Reading the interface between a minibinder and a UspA family protein

The binder covered an exposed strand at the target's C-terminal end, together with a neighboring helix and loop. The target was a nucleotide-binding protein of the UspA family from Halobacteriales, and the binder was a 65-residue miniprotein. All structures and outcomes here were computed, and none was checked by experiment.

Target sequence: MHVLLGVGGSDLSYQALDETIERAREAGDEVTVAVFDGHETDAGEDEVQERVRERLDETGFEAEIRRLSGDPGSRLVDVAESEGFDRIVLGSGERSTLGKIQLGSIAEFVLLNAQTPVTLIR

Starting binder: HISIFVVKSGNKYFLVISRGGEKPKMIADSNKEFIDALNMLLDLFPDEIVMIELTPVEESELENQ

In silico complex, binder last:
Amino acid sequence: MHVLLGVGGSDLSYQALDETIERAREAGDEVTVAVFDGHETDAGEDEVQERVRERLDETGFEAEIRRLSGDPGSRLVDVAESEGFDRIVLGSGERSTLGKIQLGSIAEFVLLNAQTPVTLIR
Amino acid sequence: HISIFVVKSGNKYFLVISRGGEKPKMIADSNKEFIDALNMLLDLFPDEIVMIELTPVEESELENQ
């Protein structure tokens, strides 16, 4: 499969990266990592991309890293369709100040609007 | 890990039950109902890694099951 993984900089997005790498090694999947500013942390797109690159280097997994401009949810859906990805992968949401994890607006948009299969990892 | 498999057709969402002979069960008949159901589901498993696999299907695929 060819997998489009969105990483917005939350801890759950990095967890999704780790799970996606593990599954891709087992299945022989190709992975493209789409980096964006999820606005859920102080980390900007540069830091998110650097963290992704570090995780890929540490695991020896090769993947294309690209940055998304514009609205991340719309862009993920559009890229997945126009480039023929088999699946979109996202980490879901952020912890609230009360520790409760809820869907973020980007994940919600992708789940509701994608014509591509979606894997949501919480 | 907990893996939950959902298929959708239009704005209708169905839980896929992996045992043979069982049909997918509708869990939502609107986008809002689906999102509300997901948030409630995540609250039920606060200490687990939950993977939700959502697959779009054609309505005919549901009828041929």

The binder's strand 4 paired with target residues V118, L120 and R122 through backbone hydrogen bonds, while its helix 1 lay against target L103 and L112. Each round mutated the best design so far, and only improvements were kept. Below, mutated residues belong to the binder and their contact partners to the target.

Round 1 combined M51G and E53K in strand 4. M51 had rested against E19, R23 and I121, while E53 had salt bridges to R23 and R87 and a hydrogen bond to T119. One would expect this variant to bind far more weakly than the start. It could not be placed reliably on the target. Glycine probably removed packing and loosened the strand, while lysine would have faced two like-charged arginines.

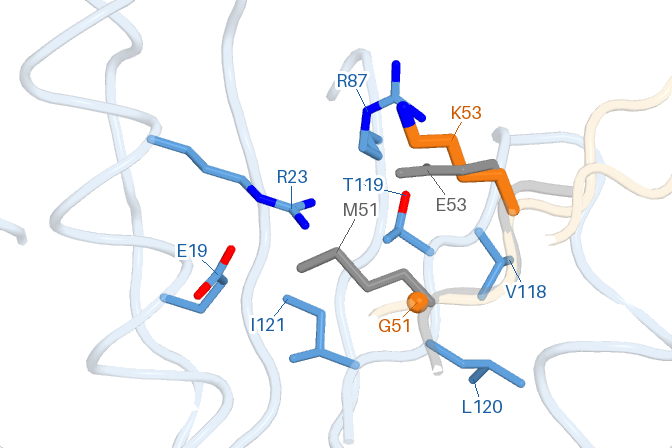
M51G and E53K near target E19, R23, R87 and I121, with old side chains gray, new ones orange and target residues blue. Dashes in these pictures mark polar contacts in a single prediction; the text counts only contacts that most of the models share.

Round 2 tried T55I, at a strand 4 position that only grazed P117. The prediction was essentially no change in affinity. Isoleucine found no lasting contact, suggesting that this side chain contributed little.

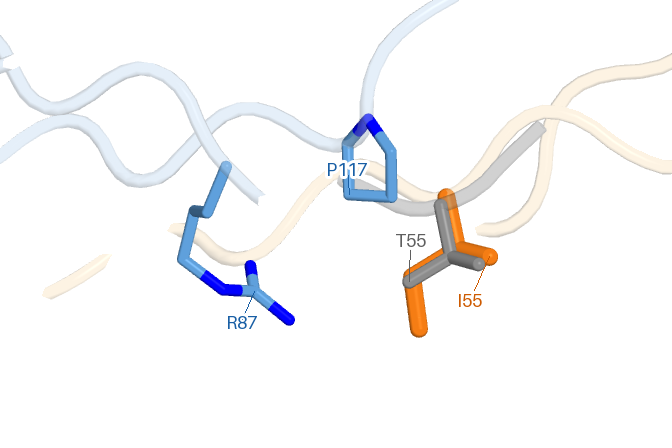
T55I near target R87 and P117.

Round 3 paired M51Y with I52Y. Beside M51 and its contacts with E19, R23 and I121, I52 had met L120 through both backbone bonding and packing. The mutations made the modelled interaction much weaker. Y51 retained only I121, while Y52 kept L120 and reached L111. Two bulky rings may have fitted poorly along the paired strands.

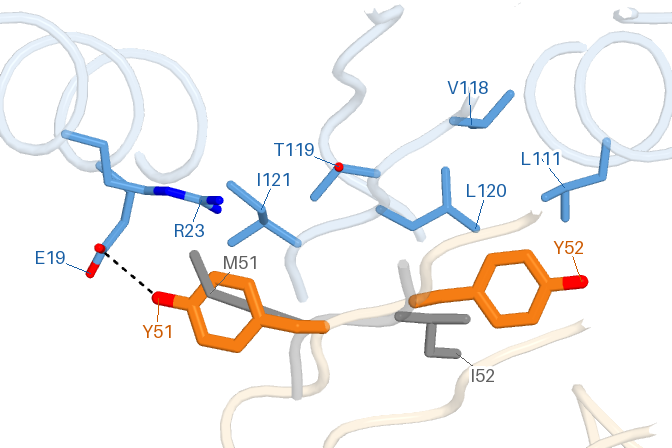
M51Y and I52Y near target L111, L120 and I121.

Round 4 introduced E48D, in a loop where glutamate had brushed R122. The variant was expected to bind about as tightly as the start. D48 made a backbone hydrogen bond to R122, but preserving the charge on a shorter side chain apparently changed little overall.

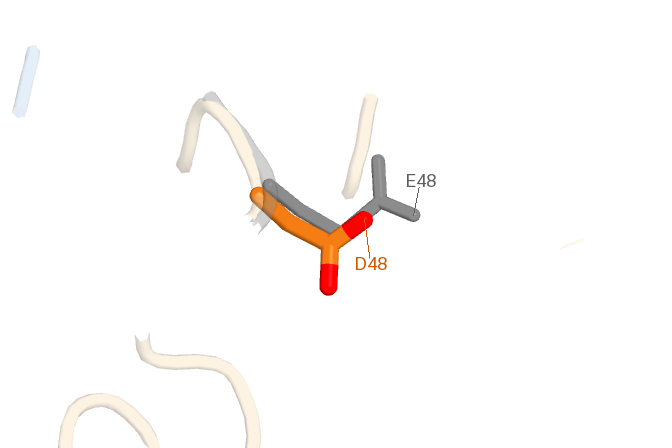
E48D, with no target residue near enough to draw.

Round 5 joined F45Y and E53T. The loop backbone at F45 had bonded to R122, and E53 had engaged R23, R87 and T119. Computed affinity stayed about level. Y45 kept the backbone bond, whereas T53 lost both salt bridges, which suggested that they were dispensable. Exposed charge pairs often gain little over their interactions with water.

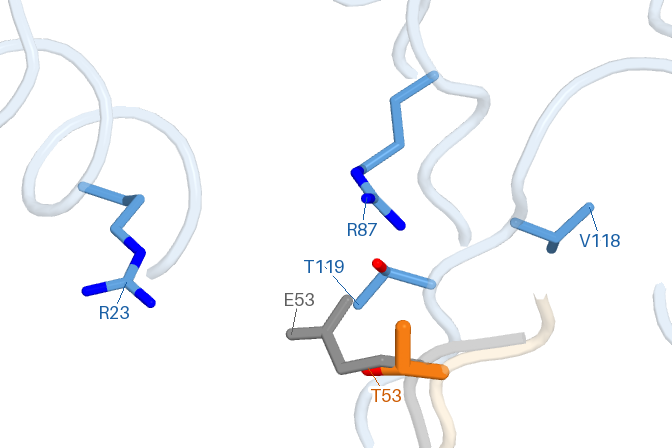
E53T near target R23, R87 and T119.

Round 6 tested F45V alone, at the same backbone contact with R122. It made the predicted interaction much weaker. Valine kept that bond and leaned against R122, while binder L42 lost its packing there. These contacts did not readily explain so large a loss, although an aromatic ring may have supported the loop's shape.

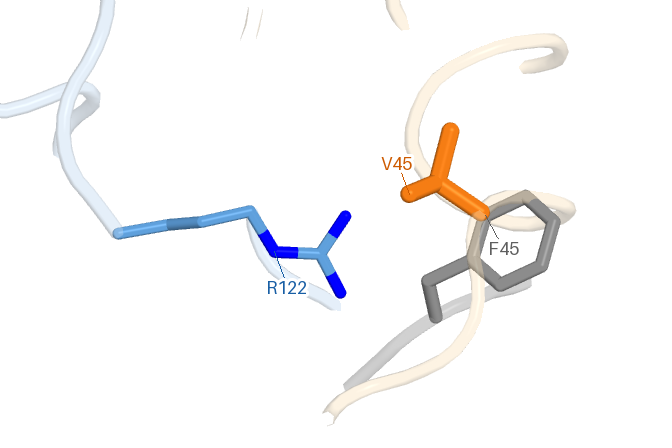
F45V beside target R122, with the old binder overlaid on the new pose.

Round 7 combined V50K with E53T. V50 had paired with the backbone of R122, and E53 had contacted R23, R87 and T119. One would expect far weaker binding than at the start. No dependable bound arrangement emerged. Because E53T had been tolerated in round 5, the likelier cause was lysine's positive charge beside R122.

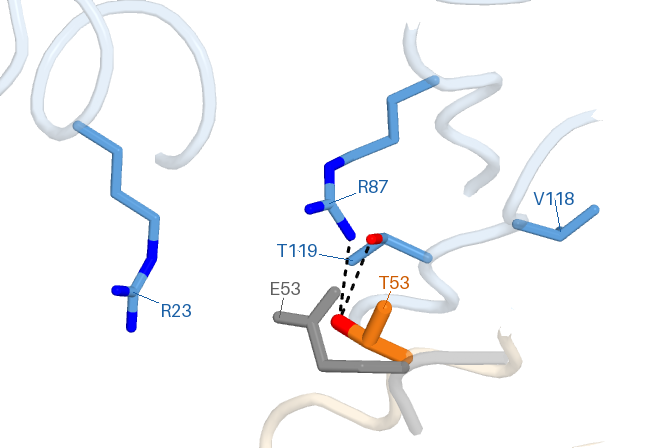
E53T near target R23, R87, V118 and T119.

Round 8 brought E48Y and V50W, replacing a residue that skimmed R122 and one paired with its backbone. The calculation gave a loss in affinity. Y48 remained marginal, while W50 kept the pairing and added packing against R122. A large ring or the lost negative charge may have outweighed that extra contact.

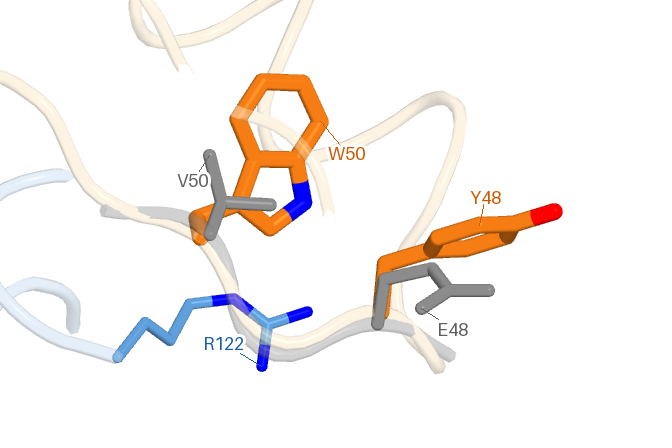
E48Y and V50W beside target R122.

Round 9 tried F45Y with P56Y. F45 had its backbone bond to R122, and P56 in strand 4 had nestled against Q115, T116 and P117. The modelled interaction became neither appreciably stronger nor weaker. Y45 kept its bond and Y56 touched only Q115, so proline's broader contact seemed replaceable here.

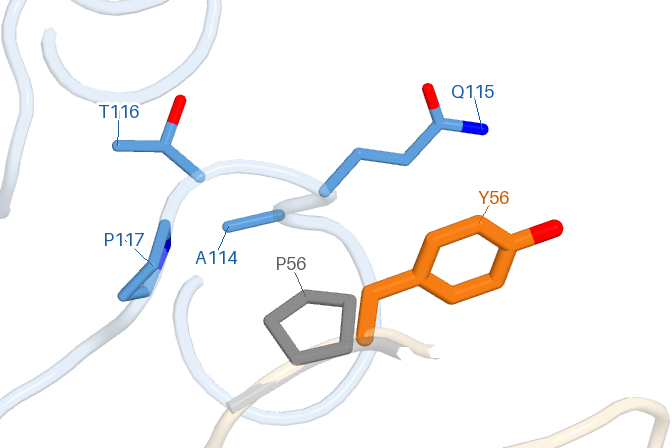
P56Y near target Q115, T116 and P117.

Round 10 combined N31D and I49T. N31 in helix 1 had touched L112, and loop residue I49 had grazed Q15, E19, I121 and R122. Binding was expected to be about as tight as before. D31 still met L112, and T49 hydrogen-bonded to Q15, perhaps merely replacing a bond to water.

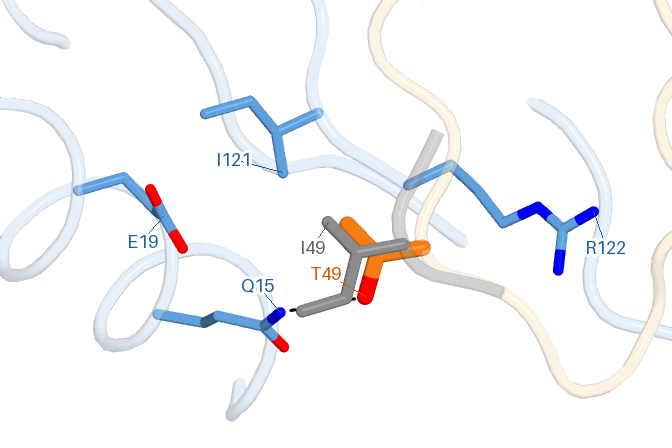
I49T near target Q15, E19, I121 and R122.

Round 11 paired I27T with E53T. I27 in strand 3 had no stable target contact, whereas E53 had engaged R23, R87 and T119. The prediction was a gain in affinity, and this became the best design so far. T27 stayed off the interface and T53 only skimmed V118 and T119, while binder F34 reached target L111 and L112. Since E53T had brought no gain with other partners, I27T may have helped indirectly, but neither was tested alone.

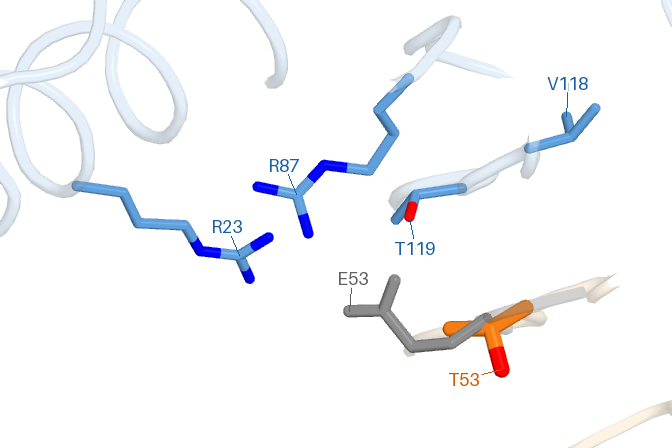
E53T beside target R23, R87, V118 and T119.

Round 12 added Y13L and N31V to that design. Y13 in strand 2 had brushed L112, and N31 had lain against it. The pair made the predicted interaction much weaker. The complex could not be modelled with confidence. Losing tyrosine may have disturbed the binder's fold, or valine, which favors strands, may have unsettled helix 1.

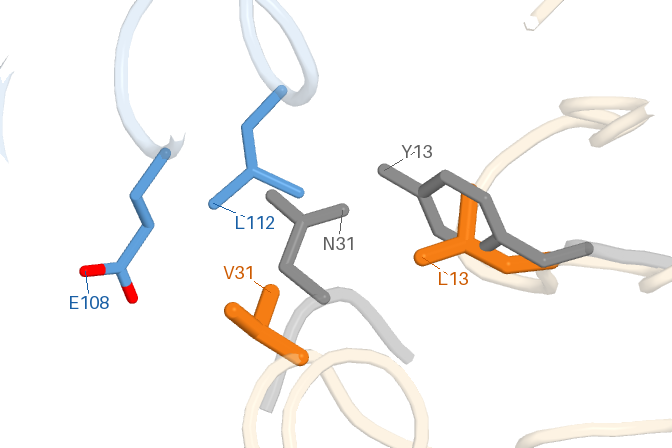
Y13L and N31V near target E108 and L112.

Round 13 tested P56E, replacing the proline against Q115, T116 and P117. One would expect this variant to bind more weakly than the best design so far. Glutamate only grazed A114 and Q115. A flexible, charged side chain probably covered this loop less well than the ring of proline or tyrosine.

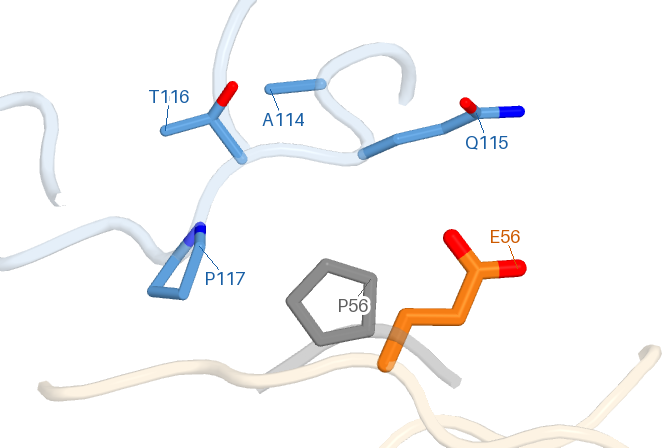
P56E beside target A114, Q115, T116 and P117.

Round 14 made L54V in strand 4, where leucine had touched L111 and paired with the backbone of V118. The computed result was a gain in affinity, and the mutation was kept. Valine preserved both contacts, and binder K8 regained a hydrogen bond to the backbone of target L111 that round 11 had removed. Valine's compactness and preference for strands plausibly helped the pairing settle.

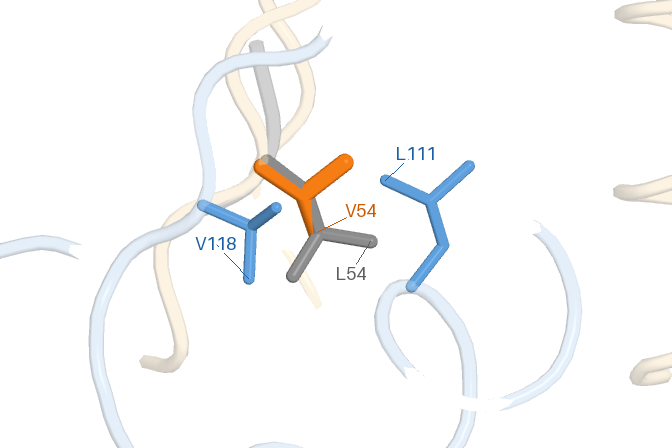
L54V near target L111 and V118.

Round 15 combined Y13R and L42Y. Y13 had skimmed L112, while L42 in helix 1 had contacted Q102, L103 and R122. The mutations made the modelled interaction far weaker. R13 remained peripheral, Y42 added I101 to its contacts, and binder K8 lost its bond to target L111. Both variants lacking Y13 fared badly, hinting at a structural role, though crowding by Y42 was also possible.

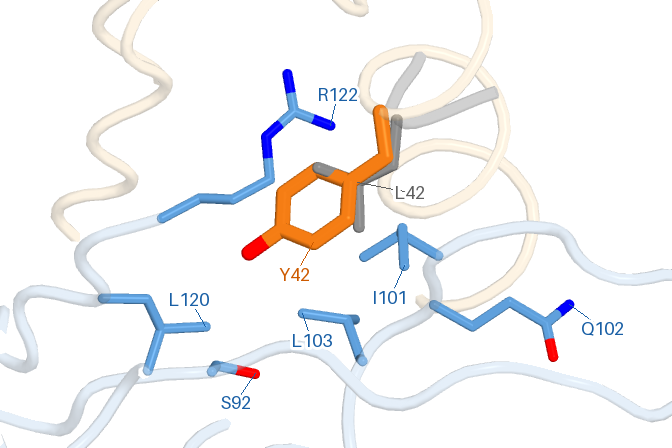
L42Y near target I101, Q102, L103 and R122.

Round 16 introduced N31D and N39L in helix 1. N31 had touched L112, and N39 had met Q102 and L103, hydrogen-bonding to the latter's backbone. The variant was expected to bind more tightly, and both mutations were carried forward. D31 stayed on L112, while L39 settled against I101 and L103. Binder L42 and D43 also reached target I101, and D43 formed a salt bridge with target R95. Given the neutral result with N31D in round 10, leucine's fit to this hydrophobic patch seemed the likelier cause, though it was not isolated.

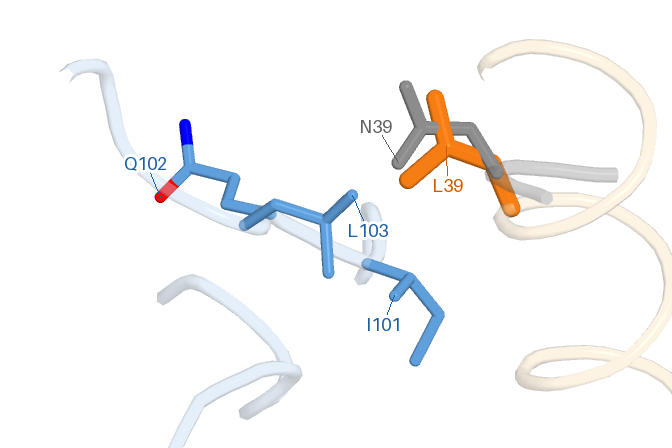
N39L near target I101, Q102 and L103.

Round 17 tried F45Y with V54L, at positions whose backbones had bonded to R122 and V118, respectively. The prediction was a large loss in affinity. Both bonds survived and L54 touched L111, but binder L39 lost target L103. F45Y had twice been tolerated in other pairs, so undoing round 14 was the more plausible cause.

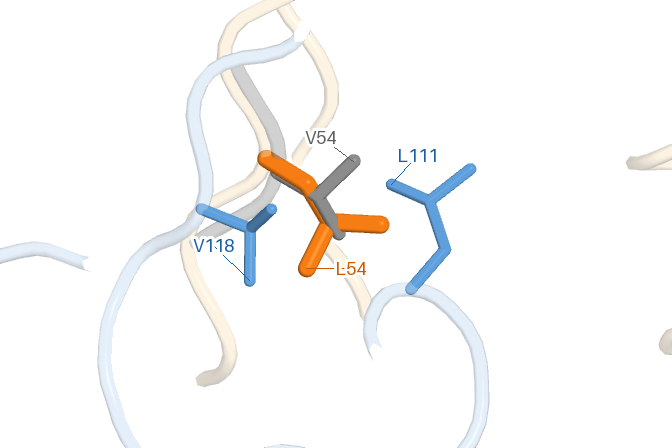
V54L beside target L111 and V118.

The best design overall came from round 16. It carried I27T, N31D, N39L, E53T and L54V, and was predicted to bind far better than the start, with a confidently modelled interface.

Final binder: HISIFVVKSGNKYFLVISRGGEKPKMTADSDKEFIDALLMLLDLFPDEIVMITVTPVEESELENQ

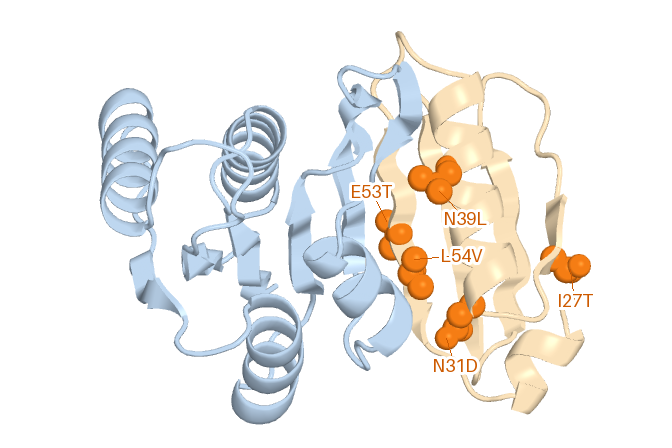
The final complex, with the target pale blue, the binder pale orange and the side chains changed from the start as orange spheres.

Against this target, the predictions favored a binder strand paired through V50, I52 and V54 with target R122, L120 and V118. Branched, nonpolar side chains suited these positions, with valine preferred over leucine at 54. Binder M51 covered target I121, threonine at 53 sufficed for a hydrogen bond to target T119, and proline at 56 met target Q115.

They also favored a largely hydrophobic helix face, with binder F34, I35, L39 and L42 covering target I101, L103 and L112, and binder D43 pairing with target R95. Within the binder, they supported keeping tyrosine at 13 and an aromatic ring at 45, and avoiding glutamate at 56. Less certainly, because these mutations came in pairs, they argued against lysine at 50 or 53, glycine at 51, valine at 31, and large rings at 42 or 50 through 52.